Client: The target is a hydrolase: MSTPPITGEHGFLLLHGWQNRRPAAHWQSWLADRLTARGHAVTHPQLPEPDDPDLDTWLGELRTHLTASRPRTVVCHSLACLLWLHAAARGLVPAPVDRVLLVAPPSGSVLKGYAEVAAFAPPPVTPAHLAAAATYTRLVAADNDPYCPDGAAAVYAEPLGLPVDVLPGEAHLDLDAGYGSWPSLLDWCLDPSNSTPVTPR

The starting nanobody, numbered sequentially, is: QVQLQESGGGLVQAGGSLRLSCAASGYTLKLLNVAWYRQAPGKEREFVAAILVFGYTEYADSVKGRFTISRDNAKNTVYLQMNSLKPEDTAVYYCAAHRLGSGPEDYYWGQGTQVTVSS

In silico complex, binder last:
């Protein structure tokens, strides 16, 4: 039978991507509200200079939030997925979080086309790096994400051995794709067994 | 700080063509999602076409095959080539642009350009 809920610090850390100022309509803002309404601690920080982000600065912010709030679940969208991969590759997560959800990571080839985010291109990260950073890591991506044209399952999940939910036709899983709410992702967050599938909004 | 200026509208006979331009200042359109919307008198503003940062394009069903959206980064301009125009295409056409993670309140809008298609 499933493990009973763990007492003590419970928490979610929600990390936005490039050019994002946490608009109220975005699914991450919606998720923060829904989780907070259910009594969970949620941190959804504004990472600095989101139009022209500095990787080392964002890594420092991540380390601060991991230390201060000690979240059990980390949810990354878009560029924040690469932030997590860099943190894992550099050993910046000293003890693993319980789980990480990587949503719609852009490919290195796309990132390298833009000076503002080229430094976030995927590092030489391994499954061992990811295991040291999180007990469980899972990828969610569409099969037609314009920021990952070769498909995130092939670019990230297969080489890294990650479980993946592929959502047909859902593009970048952002506001332009209609992602203002996302009930199955909330259900996944509330399910400690990690068995709930993430499906389209 | 992004400012958008539409141009290229006018009066055209049905079956004709027009090319609308959306020129930007204050920021490069290469880094923005850009879309055209239109609004006819007494109707809701409706989506026409979009070109995303990576170059992905999308079209409303009513214009597929007739309209083409494109971007010229050197001129910091997005175009809407409108072919086989019909009287129902008559509207004010608006250019809109936004950052990837912005919400609707933070979209940049041009002032619009009138397209009138006569029979």
């Amino acid at each position: 039978m499933s493990t009973p809920p763990i007492t003590g610090e419970h928490g979610f850390l929600l990390l936005h991507g490039w050019q994002n100022r946490r608009p109220a309509a975005h699914w991450q803002s919606w998720l923060a509200d829904r989780l907070t309404a259910r009594g969970h601690a949620v941190t959804h920080p504004q990472l600095p200079e989101p139009d022209d982000p500095d990787l080392d600065t964002w890594l420092g912010e991540l380390r601060t939030h991991l230390t201060a709030s000690r979240p059990r679940t980390v949810v990354c969208h878009s560029l924040a997925c690469l932030l997590w991969l860099h943190a894992a590759a550099r050993g910046l997560v000293p003890a693993p979080v319980d789980r990480v959800l990587l949503v719609a990571p852009p490919s290195g080839s796309v990132l390298k086309g833009y000076a503002e985010v080229a430094a976030f291109a995927p590092p030489p990260v391994t499954p061992a790096h990811l295991a040291a950073a999180a007990t469980y890591t899972r990828l969610v991506a569409a099969d037609n994400d314009p920021y990952c044209p070769d498909g995130a399952a092939a670019v990230y999940a297969e080489p890294l051995g990650l479980p993946v939910d592929v959502l047909p036709g859902e593009a970048h899983l952002d506001l332009d794709a209609g992602y203002g709410s996302w009930p199955s992702l909330l259900d996944w967050c509330l399910d400690p067994s990690n068995s709930t599938p993430v499906t389209p909004r | 700080q992004v400012q958008l200026q539409e141009s290229g509208g006018g009066l055209v006979q049905a079956g004709g063509s027009l090319r609308l331009s959306c020129a930007a200042s204050g920021y490069t359109l290469k880094l923005l999602n850009v879309a055209w919307y239109r609004q006819a008198p007494g109707k809701e503003r409706e989506f026409v076409a979009a070109i995303l940062v990576f170059g992905y394009t999308e079209y409303a069903d009513s214009v597929k095959g007739r309209f083409t959206i494109s971007r010229d980064n050197a001129k910091n301009t997005v175009y809407l080539q409108m072919n086989s125009l019909k009287p129902e295409d008559t509207a004010v056409y608006y250019c809109a642009a936004h950052r990837l993670g912005s919400g609707p309140e933070d979209y940049y809008w041009g002032q619009g350009t009138q397209v009138t298609v006569s029979s």

Consultant: All structures and binding changes here are computational predictions, not experimental observations.

Client: What comes of swapping the binder's L to M at position 52, R to Y at position 99 and G to S at position 101?

Consultant: This variant is predicted to diminish binding sharply. Originally, L52 in CDR2 rests on target P146, while R99 in CDR3 forms a salt bridge with target D51. The variant has no reliable pose, so the damage cannot be traced.

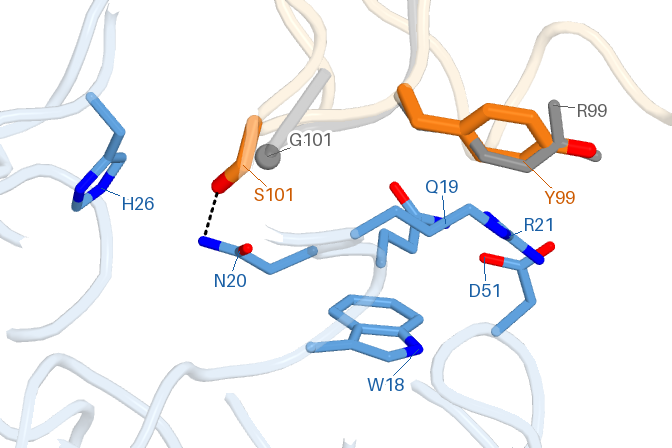
Swaps at binder positions 99 and 101 (old side chains gray, new orange), with target Q19, N20 and D51 in blue. Throughout, dashed lines are the polar contacts of just the one model drawn; a bond that most other predictions lack is treated as absent in the text.

Client: And V to W at position 53 with R to H at position 99?

Consultant: That too is predicted to diminish binding greatly, leaving no trustworthy pose. Tryptophan may crowd target Y114, where the binder's V53 sits, and mostly neutral histidine would be a poor salt-bridge partner for target D51.

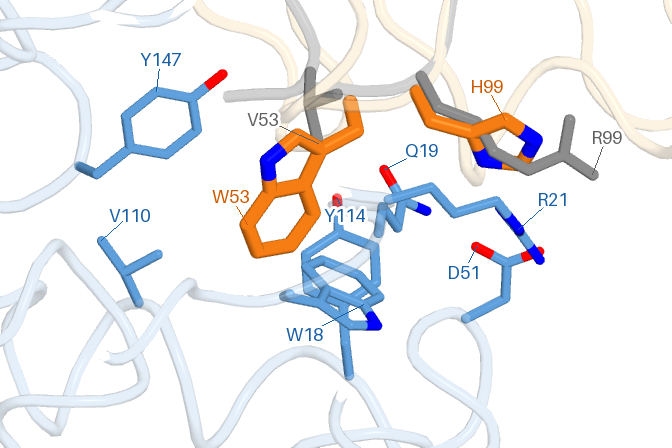
Swaps at binder positions 53 and 99, with target Y114 and D51.

Client: How about K to R at position 30, V to T at position 34 and L to Q at position 100?

Consultant: Predicted binding is essentially unchanged, so the starting design remains the incumbent. In CDR1, R30 gains a salt bridge to target E116, but in CDR3, Q100 loses leucine's packing against target W18 and Q19. These may cancel. Position 34 makes no lasting contact either way.

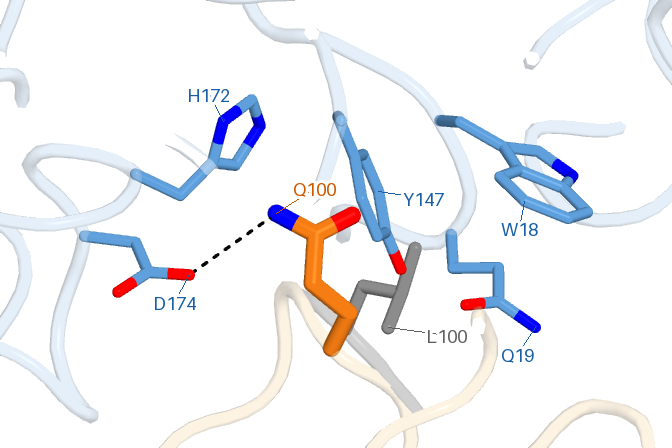
L to Q at position 100, with target W18, Q19 and Y147.

Client: What about L to Y at position 31 and H to F at position 98?

Consultant: The pair is predicted to diminish binding severely. The binder's L31 nestles among target W18, Y114 and E116, where tyrosine may fit poorly. Phenylalanine cannot reproduce histidine's hydrogen bond to target D176. Without a dependable pose, both explanations are conjecture.

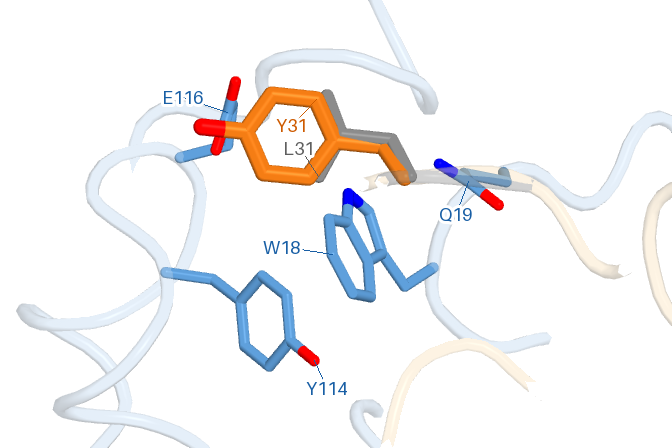
L to Y at position 31, overlaid on the incumbent's pose beside target W18, Y114 and E116.

Client: Take N to Y at position 33, Y to H at position 56 and G to L at position 101.

Consultant: Together they are predicted to diminish binding greatly. They replace an asparagine that hydrogen-bonds to target D176, a tyrosine lying against target P146 and a glycine skimming the target loop around N20. No convincing pose emerges to show which matters most.

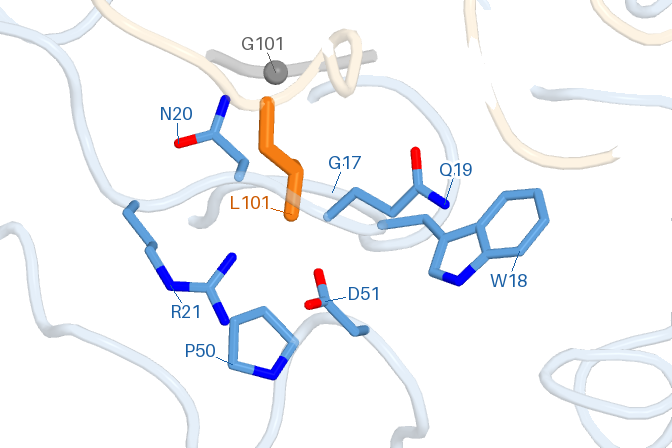
G to L at position 101, overlaid on the incumbent's pose near target Q19, N20 and R21.

Client: And V to I at position 53 alone?

Consultant: This swap is predicted to boost binding and joins the incumbent. The CDR2 residue keeps its packing and backbone hydrogen bond with target Y114 and now reaches target W18. One extra carbon probably fills this aromatic patch better, although the binder's K30 loosens from Y114.

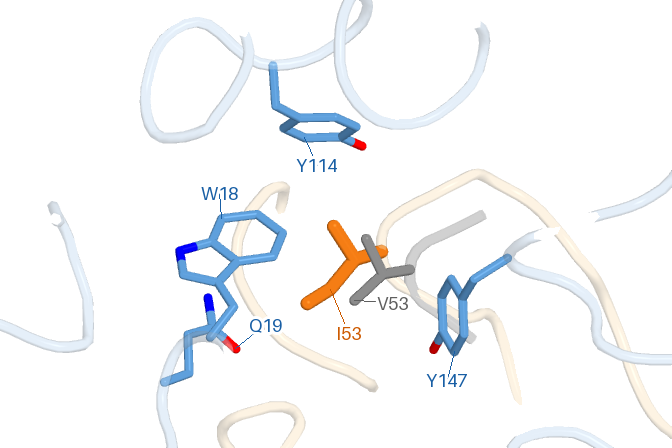
V to I at position 53, with target W18 and Y114.

Client: What of L to S at position 31, N to T at position 33 and G to E at position 101?

Consultant: They are predicted to diminish binding. Glutamate gains hydrogen bonds to target H26 and the L175 backbone, though it approaches the like-charged D174. Serine bonds to target E116 but gives up packing there and on Y114, and threonine loses the bond to target D176. The losses apparently outweigh the gains.

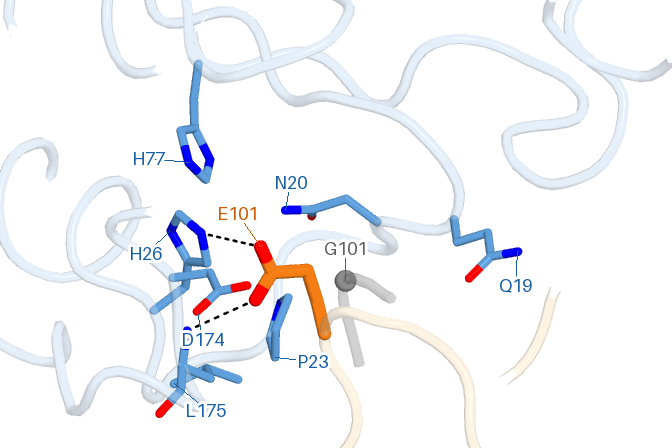
G to E at position 101, with target H26, D174 and L175.

Client: How does H to W at position 98 fare?

Consultant: On this incumbent, it is predicted to diminish binding steeply. The binder's H98 now only grazes target D176, and the tryptophan variant cannot be placed reliably, so the contacts do not explain the drop.

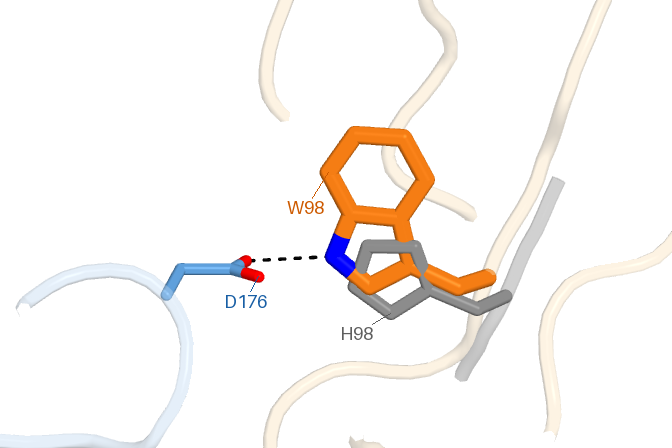
H to W at position 98, with target D176.

Client: And L to R at position 52?

Consultant: Predicted binding stays about level, and the swap is not kept. Arginine trades leucine's contact with target P146 for a salt bridge to target D176. Meanwhile the binder's Y107 loses its hydrogen bond to that aspartate, perhaps offsetting the gain.

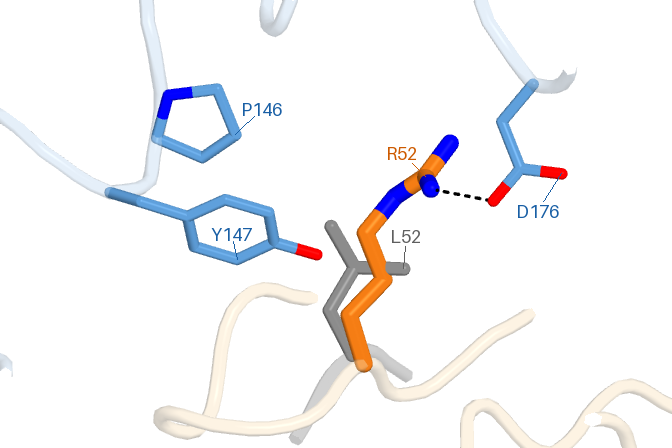
L to R at position 52, with target P146 and D176.

Client: What about K to R at position 30 with G to D at position 101?

Consultant: This combination is predicted to diminish binding heavily. Both original residues only brush the target, lysine at Y114 and glycine around N20. With no credible pose for the variant, the cause is unclear.

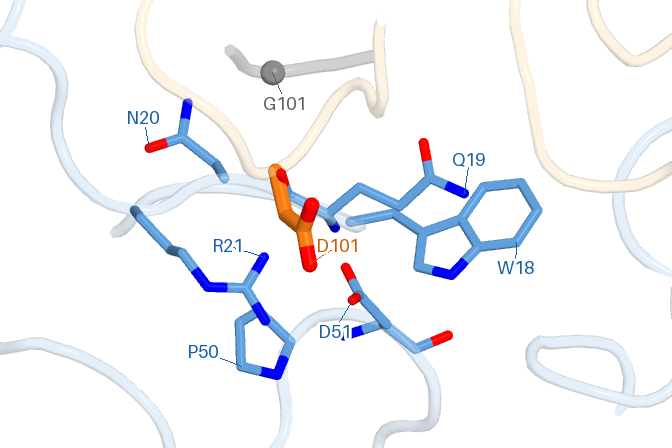
G to D at position 101, overlaid on the incumbent's pose near target N20, R21 and D51.

Client: And L to W at position 100?

Consultant: Tryptophan there is predicted to diminish binding drastically. The binder's L100 fits against target Q19 and Y147, its backbone hydrogen-bonded to Q19. The variant finds no settled pose, suggesting that the double ring is too large for this spot.

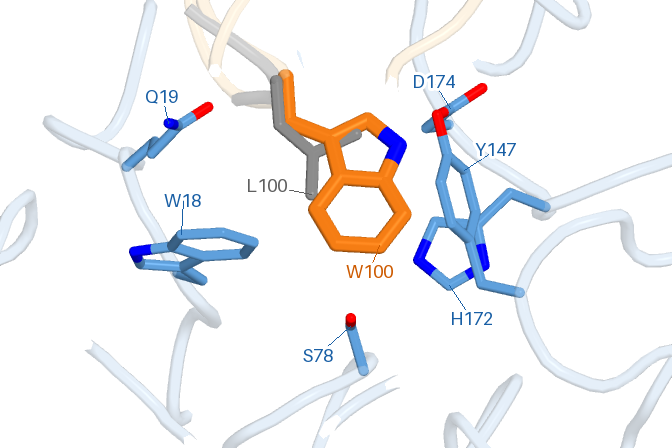
L to W at position 100, with target W18, Q19 and Y147.

Client: Suppose K to R at position 30 accompanies L to R at position 52.

Consultant: That is predicted to boost binding, and both arginines enter the incumbent. R30 forms a salt bridge with target E116, while R52 leaves target P146 to pair with D174 and D176. Some contacts go, including the backbone bond from binder I53 to target Y114. Since R52 alone is neutral, R30 seems to tip the balance, by itself or in partnership.

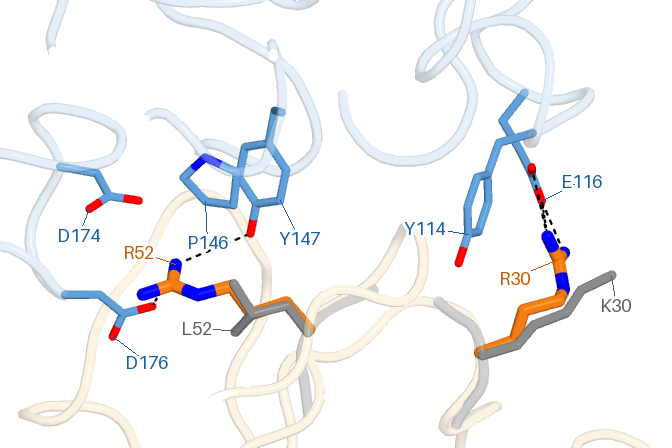
Arginine swaps at binder positions 30 and 52, with target E116, D174 and D176.

Client: Then R to E at position 52 with G to S at position 103?

Consultant: This variant is predicted to diminish binding. Glutamate loses both salt bridges and sets a negative charge beside target D176. Position 103 in CDR3 hardly meets the target either way, so charge reversal is the likelier cause.

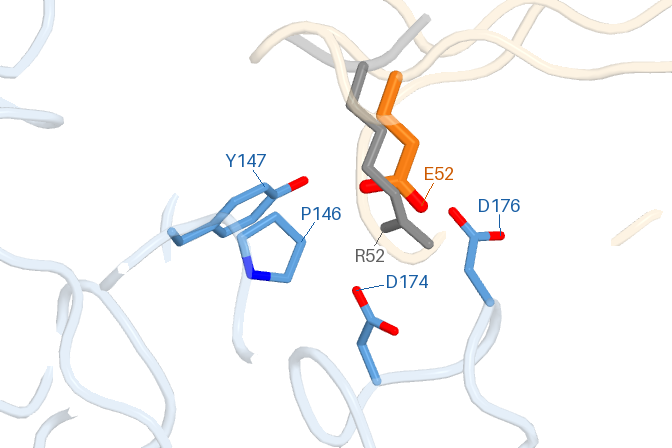
R to E at position 52, with target D174 and D176.

Client: How about R to Q at position 99 and G to Y at position 103?

Consultant: They are predicted to diminish binding greatly. Glutamine reduces the salt bridge with target D51 to a hydrogen bond. Tyrosine gains packing against target P23, A25 and L175, but the binder's neighbouring G101 and P104 lose contacts. Either the missing charge or a shifted CDR3 could be responsible.

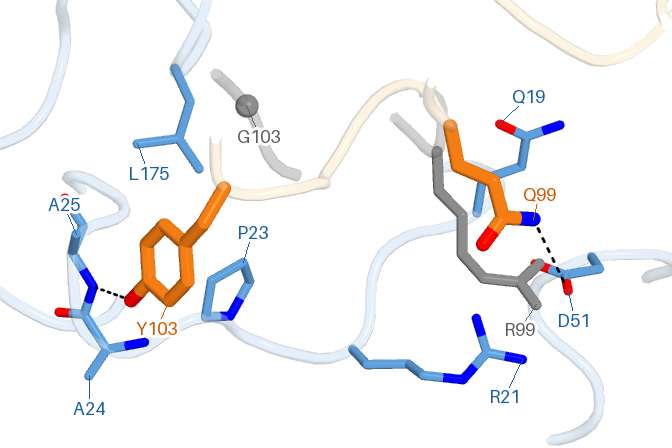
Swaps at binder positions 99 and 103, with target D51, P23, A25 and L175.

Client: And L to Y at position 31 with N to I at position 33?

Consultant: These swaps are predicted to diminish binding by a wide margin. Tyrosine adds a hydrogen bond to target E116 but loses leucine's contact with W18, and isoleucine cannot keep asparagine's bond to target D176. Neither is isolated, though both variants carrying Y31 fare badly.

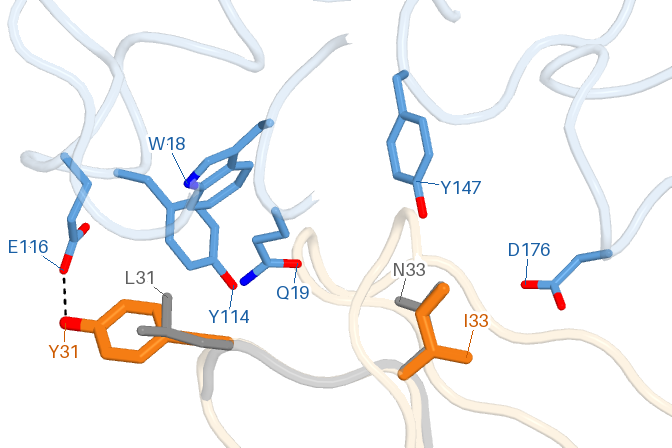
Swaps at binder positions 31 and 33, with target W18, E116 and D176.

Client: What does G to L at position 101 do alone?

Consultant: It is predicted to diminish binding sharply, with no reliable pose. Glycine's backbone hydrogen-bonds to target N20, and a bulky, greasy side chain may suit those polar surroundings poorly.

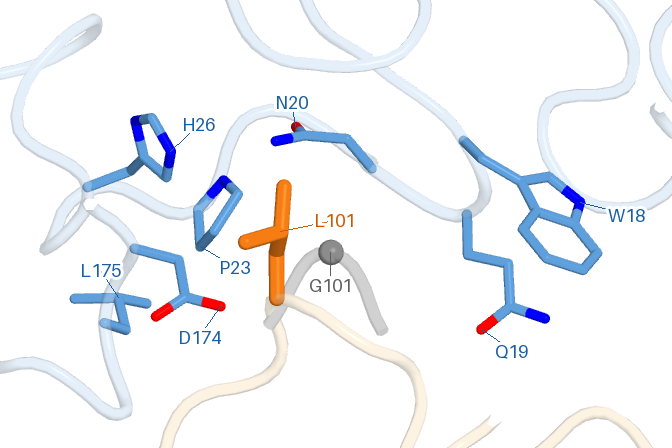
G to L at position 101, with target N20, H26 and D174.

Client: And L to V at position 31 with G to D at position 101?

Consultant: This pair is predicted to boost binding and is carried forward. Valine keeps the contacts with target W18, Y114 and Q19 but drops E116. Aspartate hydrogen-bonds to target N20, H26, H77 and the L175 backbone, plausibly outweighing repulsion from D174. The same aspartate appears in an earlier, much poorer variant, so context seems to matter; perhaps the binder's R52 now tempers the nearby negative charge.

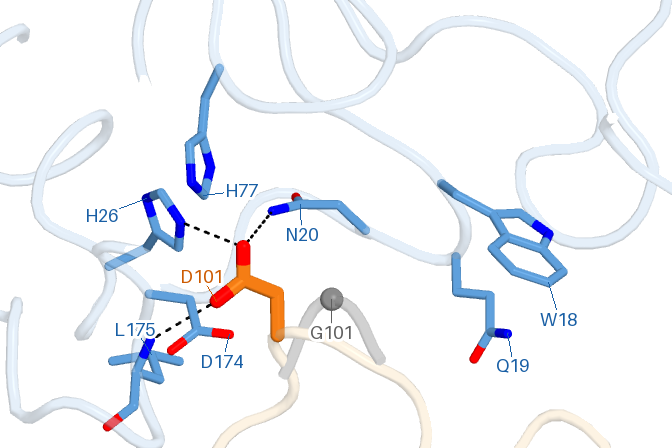
G to D at position 101, with target N20, H26, H77, D174 and L175.

Client: What about F to I at position 54, H to W at position 98 and G to A at position 103?

Consultant: The trio is predicted to boost binding and joins the incumbent. In CDR2, position 54 shifts its packing from target V110 and P149 to Y114, P146 and Y147. The binder's W98 hydrogen-bonds to target D176 as N33 lets go of it, while A103 makes little contact. Tryptophan alone is harmful in an earlier setting, so it may depend on its neighbours, and no single swap earns the credit.

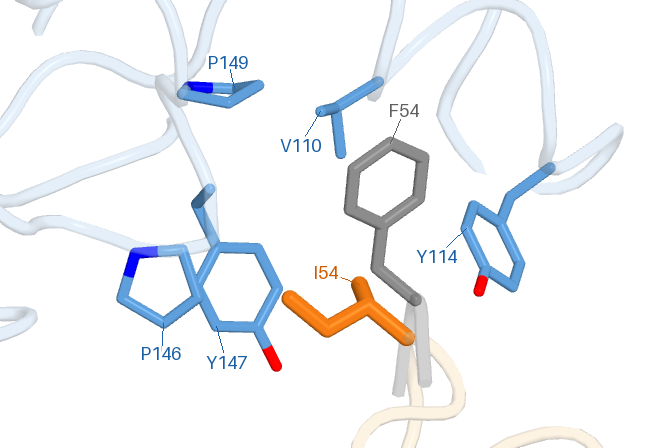
F to I at position 54, with target V110, Y114, P146 and Y147.

Client: Which design is best overall?

Consultant: That incumbent, whose swaps together are predicted to boost binding greatly over the start. It carries R30, V31, R52, I53, I54, W98, D101 and A103: QVQLQESGGGLVQAGGSLRLSCAASGYTLRVLNVAWYRQAPGKEREFVAAIRIIGYTEYADSVKGRFTISRDNAKNTVYLQMNSLKPEDTAVYYCAAWRLDSAPEDYYWGQGTQVTVSS

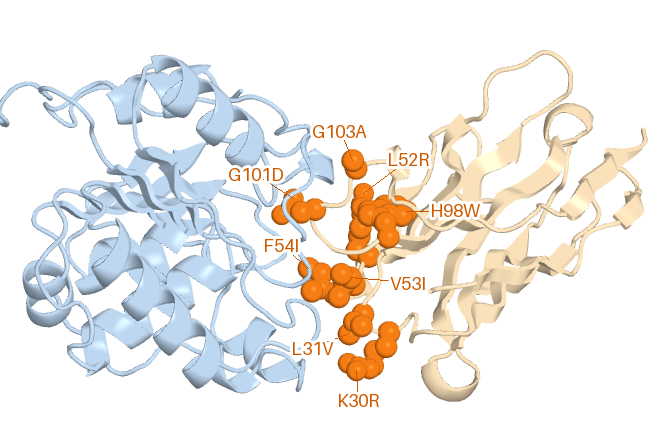
The whole final complex, target pale blue and binder pale orange, with side chains that differ from the start as orange spheres.

Client: So what does this target want from a binder?

Consultant: The predictions favor moderately sized aliphatic side chains at binder positions 31, 53, 54 and 100, covering target W18, Y114, P146 and Y147, with backbone hydrogen bonds to Q19 and Y114. Around that core, they favor arginines at 30, 52 and 99, facing target E116, D176 and D51 respectively. With those in place, aspartate at 101 can bond to target N20 and H26, and tryptophan at 98 to target D176, though each appears in an improvement only alongside other swaps.

They disfavor tryptophan at 100 and leucine at 101. Less certainly, because those swaps come in combinations, they argue against large aromatics at 31 and 53, negative charge at 52, and replacing the binder's N33 or R99.